# A helical minibinder against an AraC-like DNA-binding protein

The target was an AraC-like DNA-binding protein from Janibacter alkaliphilus.

Target sequence: MVLRGDDLDAVAADDDPQQRAYAQRLLASLASAEETTRTAQVRRLVTVLLPTGRCSAPRVAASLGVERRTLQRWLGAEGETFGGVVTQVRRDRAEGLLIEGRQSLIEVAEALGFTEPSSFSRWFSGEYGVSPSAWQRSR

Starting minibinder: SEEKERKKKILKRIYELFMDIFEEIIIELFLRNPNNLEEIQKLARDFRRIPRRFFRRMLREIEQ

Computed backbone of the complex, before any changes:
């Protein structure tokens, strides 16, 4: 689904015209010609914010000018969850960075928004069944 | 002690404020340059490190 004029009108203003204008600009930017679904547009925003280490459903929803429930509803209409979007971004970015092989595992963990390298290693092993180093060697 | 814990709470709130501002800057850069996603991601990663190292150093000084 591509963000349209009616989607922009549906952005919750919460009685703040400046916040609504900001959210409308963000949604318009996310509706580039290459984006076809709301999940893909949220994924792009998550990709931008993930390295900050504070990417969360409430913060993304606030940036879009909607309540967390509305964000969940948007993603749910496409069979997605916010956690699922984060996991997908983490998988895509992790694989790309490990294949490239130019960054340390600490740097990869930071790029994926993990506070501690051990958290990245545990997450990766849970998702892939092997350590990041083992996965990288098998490529 | 209670004094150390109060100082740590204050420091953590200061760190959160910096990170809130930092996130706003990252989003604003994205809004102005949506085709430069990779460069914006590099900035986000690099700028996360500086305040985080400063915060960790200050926490260690309070613990001493």
């Amino acid at each position: 689904m591509v963000l349209r004029g009616d989607d922009l009108d549906a952005v919750a203003a919460d009685d703040d015209p400046q916040q609504r204008a900001y959210a409308q600009r963000l949604l318009a930017s996310l509706a580039s010609a290459e984006e076809t679904t709301r999940t893909a547009q949220v994924r792009r925003l998550v990709t931008v914010l993930l390295p900050t280490g504070r990417c969360s459903a409430p913060r993304v929803a606030a940036s879009l000018g909607v309540e967390r429930r509305t964000l969940q509803r948007w993603l749910g209409a496409e069979g997605e969850t916010f956690g699922g979007v984060v996991t997908q971004v983490r998988r895509d970015r992790a694989e790309g960075l490990l294949i490239e092989g130019r960054q340390s595992l600490i740097e990869v963990a930071e790029a994926l928004g993990f506070t501690e390298p051990s958290s990245f290693s545990r997450w990766f092993s849970g998702e892939y069944g092997v350590s990041p180093s083992a996965w990288q060697r098998s490529r | 002690s209670e004094e150390k814990e109060r100082k740590k709470k204050i420091l953590k709130r200061i760190y959160e404020l910096f990170m809130d501002i930092f996130e706003e800057i990252i989003i604003e850069l994205f809004l102005r340059n949506p085709n430069n996603l990779e460069e914006i991601q590099k900035l986000a990663r690099d700028f996360r490190r500086i305040p985080r190292r400063f915060f960790r150093r200050m926490l260690r000084e309070i613990e001493q």

Every structure and binding outcome described here was predicted by computation, and none was measured.

## The two binder helices and the surface around target V48 and P51

In round 1, E16L/L31F in the binder's first helix was predicted to reduce affinity relative to the starting design. Neither version could be placed reliably on the target, so no contacts explained the loss. The start remained the running best.

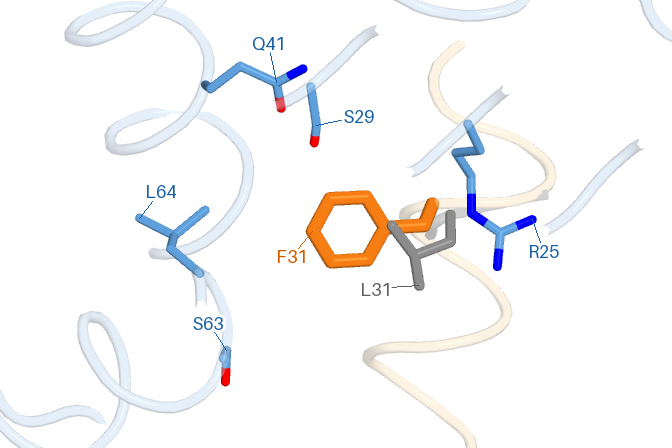
L31F near target S29, Q41 and S63, with the old binder overlaid on the new pose, the old side chain gray, the new one orange and target residues blue. These views use one predicted model apiece and draw its polar contacts as dashes; the discussion ignores those that don't recur across predictions.

Under A44F in round 2, the modelled interface became neither stronger nor weaker. The phenylalanine, on the binder's second helix, lay against target P51 and T52, whereas the alanine version had no settled position. That packing brought no clear advantage, and the mutation was not kept.

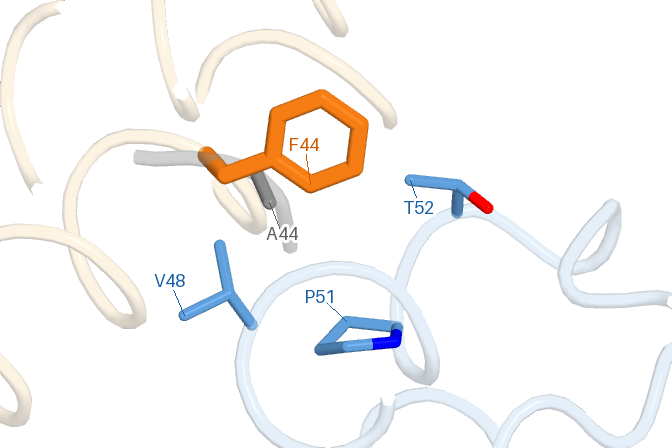
A44F with target V48, P51 and T52.

Predicted binding was impaired by E16P in round 3. Proline lacks the backbone NH that a helix needs and may have disturbed the first helix, but the binder docked uncertainly both before and after, so no contact could be blamed.

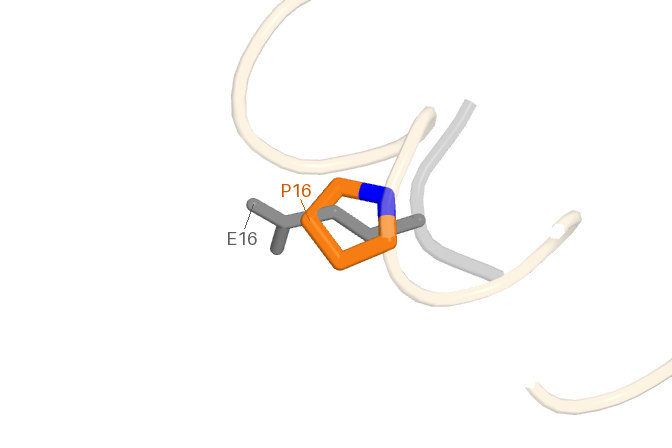
E16P, with the old binder overlaid on the new pose and no target residue near enough to draw.

After F30Y in round 4, the binder was expected to hold the target more tightly than the running best did. A defined pose emerged, with this first-helix tyrosine resting on target V48 and hydrogen bonding to target R44. The added hydroxyl probably gave an otherwise greasy ring a preferred place to sit. F30Y was carried forward.

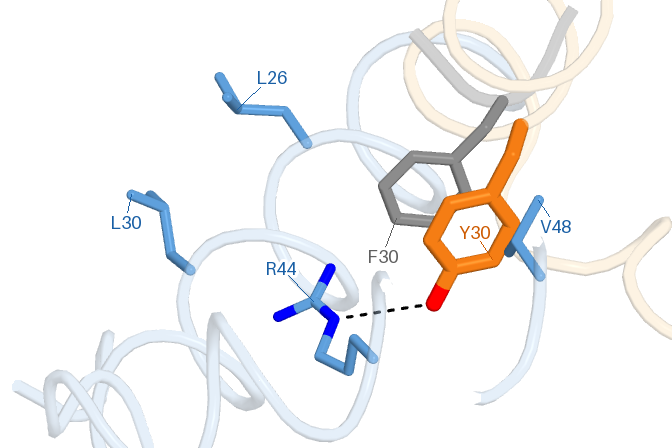
F30Y among target L26, L30, R44 and V48.

In round 5, the binder carrying R48S showed a computed gain in affinity. From the second helix, the arginine had leaned on target T52 and hydrogen bonded to the backbone of target P51, E110 and F114, while serine only grazed P51 and T52. The contacts did not explain the gain, though pinning down a long, charged side chain may have cost more than it returned. R48S was kept.

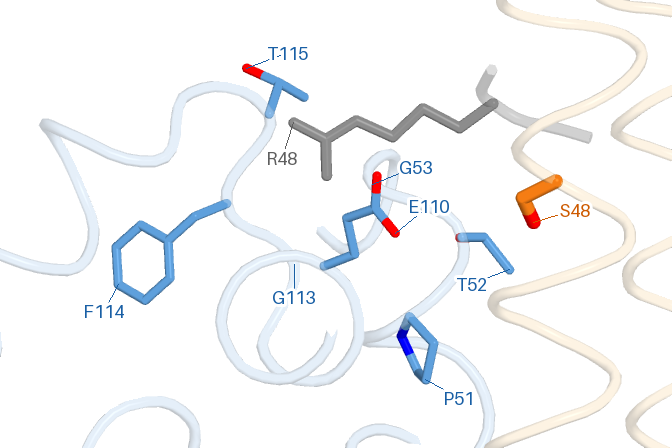
R48S with target P51, T52, E110 and F114.

## The first helix along target L49 and R54

I27S, in round 6, greatly hindered predicted binding. The isoleucine had nestled among target L26, L45 and L49, and with serine the binder no longer docked convincingly. A small polar side chain was presumably a poor cover for that cluster of leucines.

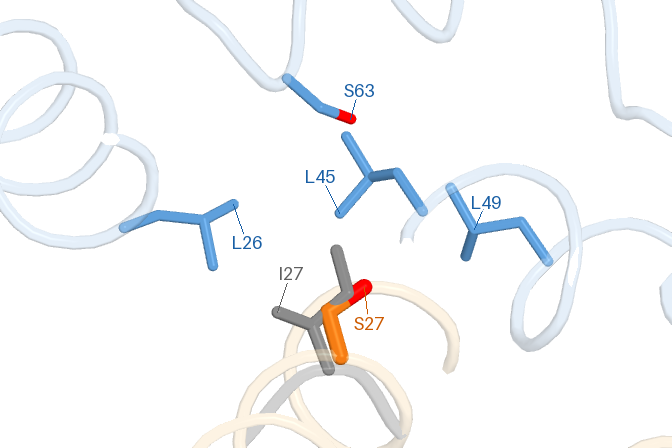
I27S overlaid on the earlier design's pose, with target L26, L45, L49 and S63.

Round 7's Y15R was predicted to reduce affinity. The tyrosine had only brushed target R54, and the arginine found no lasting partner. A positive charge near R54 may have been unwelcome, but such sparse contacts left the cause open. The running best stayed as it was.

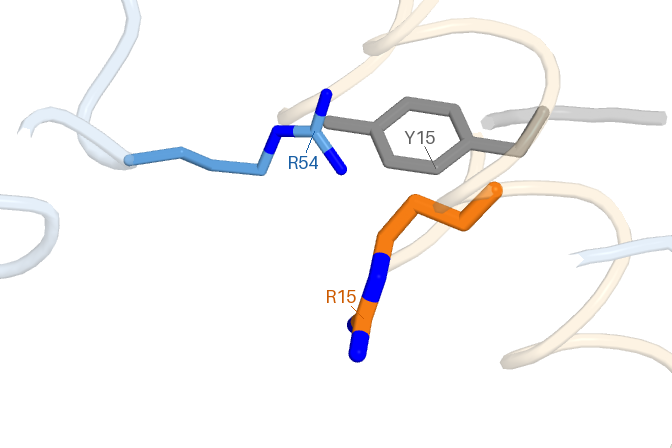
Y15R beside target R54.

## The second helix along target T47, P51 and R93

Under Q41L/A44Y in round 8, the modelled interface became much weaker. Binder Q41 had lain against target T47, P51 and R93, hydrogen bonding to R93 and the T47 backbone; leucine touched only P51. Binder residue 44 moved from target P51 to T52, and the whole pose shifted. Binder E24 gained a salt bridge to target R59 and a hydrogen bond to target S63, while binder R45 left target A111 and binder R49 lost its salt bridge to target E110. The added bulk may have displaced the helix, though the mutations' effects could not be separated.

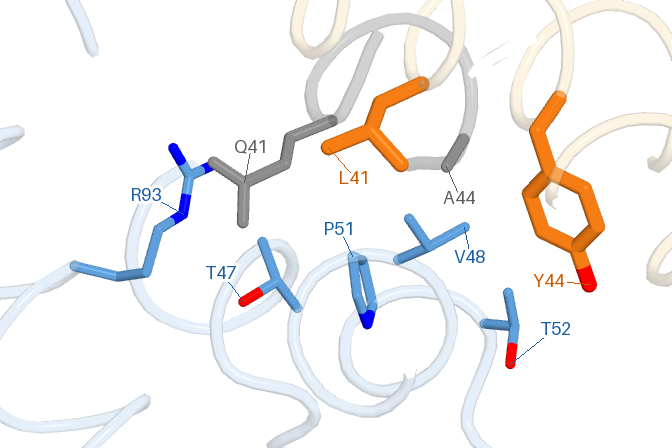
Q41L/A44Y with target T47, V48, P51, T52 and R93.

Predicted binding improved under L37V/Q41A in round 9. Binder residue 37 exchanged contact with target V48 for R44 while staying on T47. Alanine at binder position 41 gave up the glutamine's hydrogen bonds and touched only target T47, so those bonds were evidently dispensable here. Smaller side chains may have let the helix seat more comfortably, and the pair was carried forward with the credit unassigned.

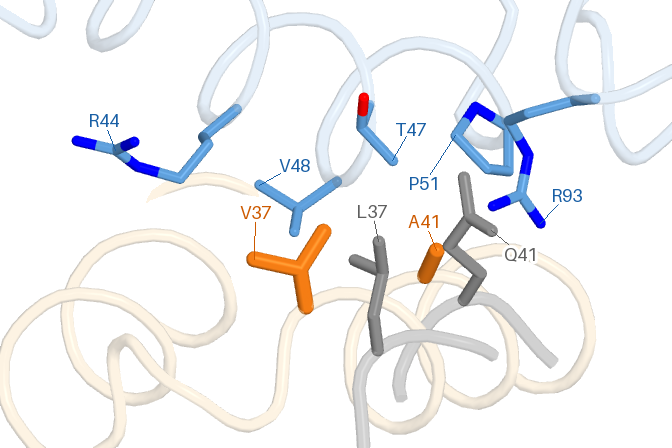
L37V/Q41A with target R44, T47, V48, P51 and R93.

After V37A/R45Y in round 10, the binder was expected to hold on far more loosely. Alanine barely reached target R44 and T47, where valine had fitted. Tyrosine kept the arginine's contacts with target P51 and A111, but lost its hydrogen bond to target Q103 and lay against the target's acidic E107 and E110. Salt bridges from binder E38 to target R93 and binder R49 to target E110 also disappeared. Thinner packing and lost charge pairing could each have contributed.

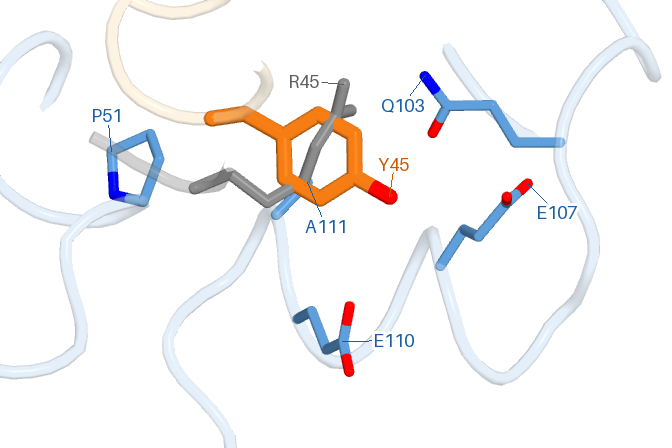
R45Y with target P51, Q103, E107, E110 and A111.

In round 11, the binder carrying E24D/R45N showed a computed gain in affinity. Neither acid at position 24, on the first helix, engaged the target consistently. Asparagine stayed against target P51 and A111 without the arginine's hydrogen bond to Q103, and binder R56 gained a salt bridge to target E110. That bridge may have supplied the benefit, though neither mutation was tested alone. Both joined the running best.

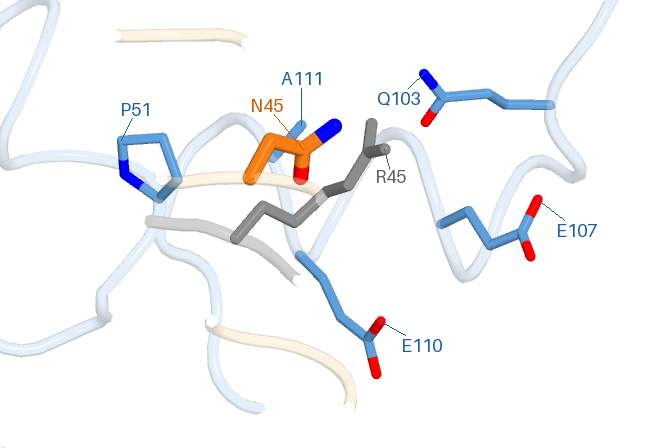
R45N with target P51, Q103, E110 and A111.

E38D/A44E, in round 12, severely hindered predicted binding. Binder E38 had paired with target R93 and binder A44 had sat against target P51, but the variant had no dependable placement. Aspartate may have been too short for the salt bridge, or glutamate too large and charged to lie against the proline ring.

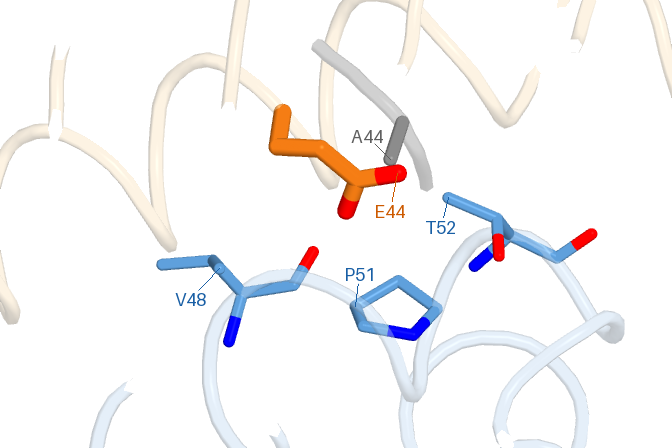
A44E with target V48, P51 and T52.

## Both helices around target V48 to R59

Round 13's E16Y/R52Y was predicted to reduce affinity sharply. Binder residue 16 kept its backbone hydrogen bond to target R54. On the second helix, binder R52 had hydrogen bonded to the backbone of target P51, whereas tyrosine merely skimmed target T115. Binder R56 also lost its bridge to target E110. These losses apparently outweighed a new bridge from binder D24 to target R59 and new packing of binder P34 against target S29, though the pair did not isolate R52Y.

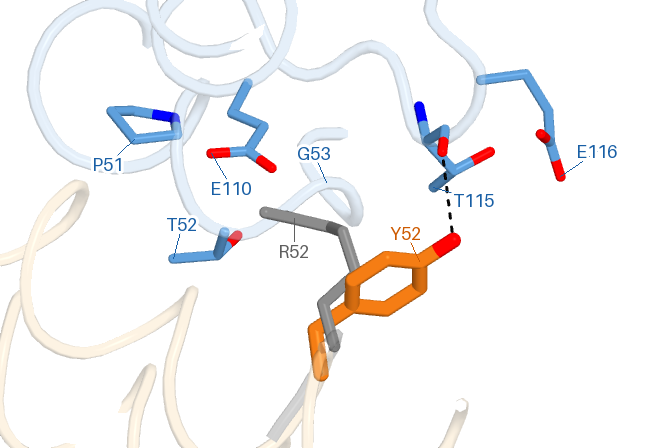
R52Y with target P51, T52, E110 and T115.

Under E23L in round 14, the modelled interface became weaker. This first-helix glutamate had lain against target L49, T52 and R54, hydrogen bonding to T52 and forming salt bridges with R54 and R59. Leucine touched all of these without the polar bonds, and binder Y30 picked up contact with target V48. A bulky hydrocarbon beside the target's arginines, with no compensating charge, was plausibly a poor exchange.

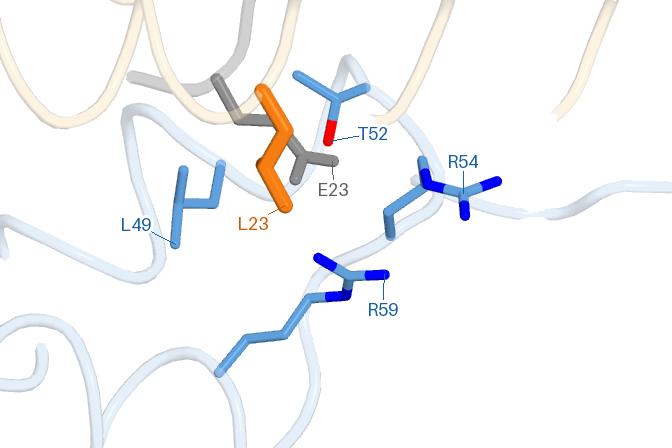
E23L with target L49, T52, R54 and R59.

Predicted binding was badly impaired by M19Y/N45E in round 15. The first-helix methionine had covered target T52 and R54, while tyrosine reached only R54. The new glutamate stayed against target P51 and A111 and paired with target R93, but binder E38 lost its own bridge to that arginine. Binder R49 gained a hydrogen bond to target Q103. Competition between the acids or poorer coverage of T52 could have been responsible.

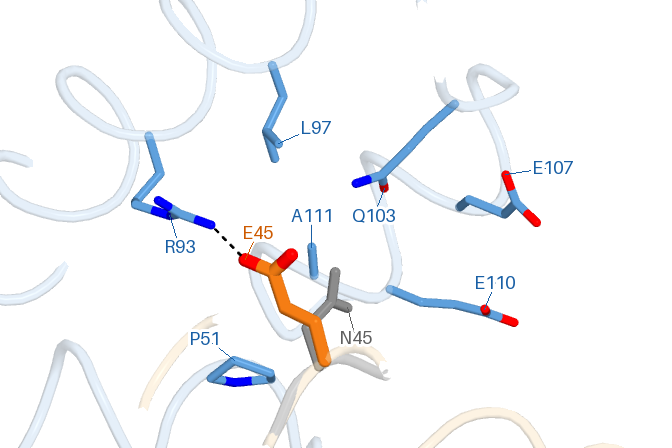
N45E with target P51, R93, Q103 and A111.

After I26N/A44L in round 16, the binder was expected to grip far more loosely than the running best. Binder I26 had covered target V48 and L49, with binder A44 against target P51, and the variant no longer settled into a credible pose. Asparagine probably suited the hydrophobic patch poorly, and leucine may have added crowding.

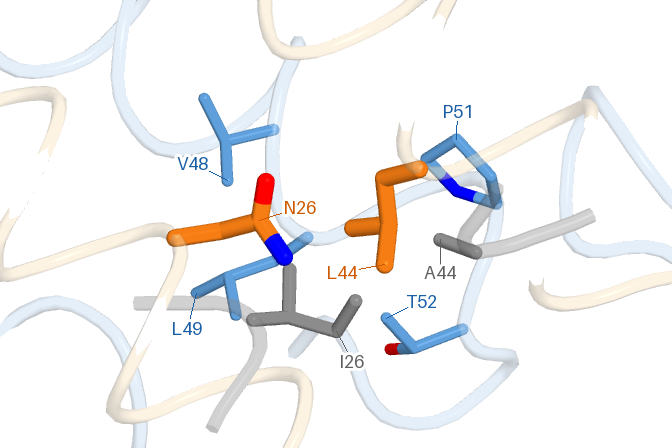
I26N/A44L with target V48, L49, P51 and T52.

In round 17, the binder carrying E16K/P34V showed a large computed loss of affinity. Lysine preserved the backbone hydrogen bond to target R54 but brought a like charge close to it. In the binder's loop, valine only grazed target R44, as proline had. Binder D24 gained a bridge to target R59 and binder R49 met target Q103, while binder N45 left target A111. Charge repulsion and the loss of a loop-stiffening proline were both plausible causes.

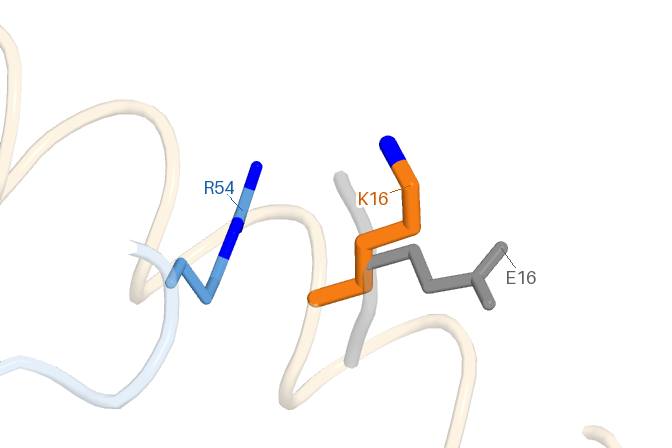
E16K beside target R54.

E23A, in round 18, helped predicted binding. Alanine lost the glutamate's polar bonds and its contact with target L49 and T52, and simply rested against target R54 and R59. Around it, binder D24 formed a salt bridge with R59, binder I27 packed against that same arginine, and binder S48 hydrogen bonded to the backbone of target P51. Binder E16 lost its backbone bond to target R54. Leucine had removed the same charge and fared worse, so small size probably mattered, perhaps by letting neighbouring residues close in. E23A was kept.

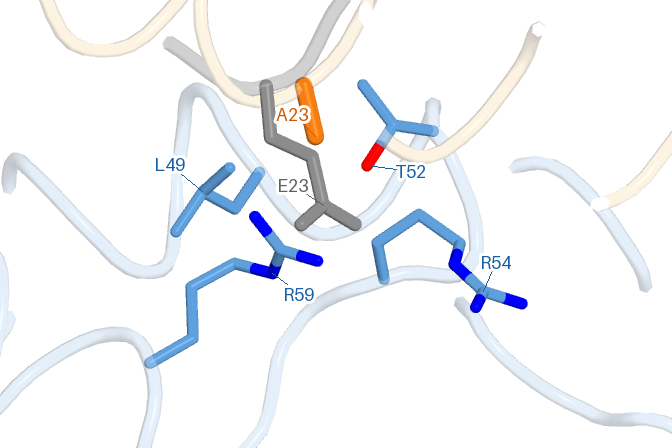
E23A with target L49, T52, R54 and R59.

## The whole interface

The best design combined E23A/E24D/F30Y/L37V/Q41A/R45N/R48S. It was predicted to bind far better than the start, with a confidently modelled interface.

Final minibinder: SEEKERKKKILKRIYELFMDIFADIIIELYLRNPNNVEEIAKLANDFSRIPRRFFRRMLREIEQ

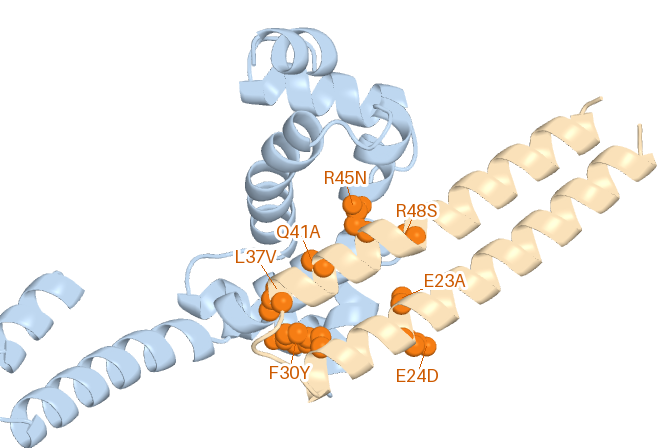
The final complex, with the target pale blue, the binder pale orange and side chains that differ from the start as orange spheres.

On the binder's first helix, the predictions favored hydrophobic I26 and I27 over target V48 and L49, and a tyrosine at 30 able to hydrogen bond to target R44. Binder M19 and F22 covered target T52. Alanine at binder position 23 did better than glutamate or leucine, leaving binder D20 to pair with target R54 and R59, and binder D24 with R59.

On the second helix, they favored compact side chains along target R44 to P51: binder V37, A41, A44, N45 and S48, although most of that evidence came from paired mutations. Charged residues bordered this strip, with binder E38 at target R93, binder R49, R53 and R56 at the acidic patch of target E107 and E110, and binder R52 reaching the backbone of target P51 and T52.

The predictions disfavored polar replacements for the binder's isoleucines at 26 and 27, proline at 16, and new positive charge near target R54. Enlarging binder residue 44 never helped, and variants that broke the bridge from binder E38 to target R93 fared poorly. Overall they favored a hydrophobic centre, small residues where the helices lay close to the target, and complementary charges around the rim.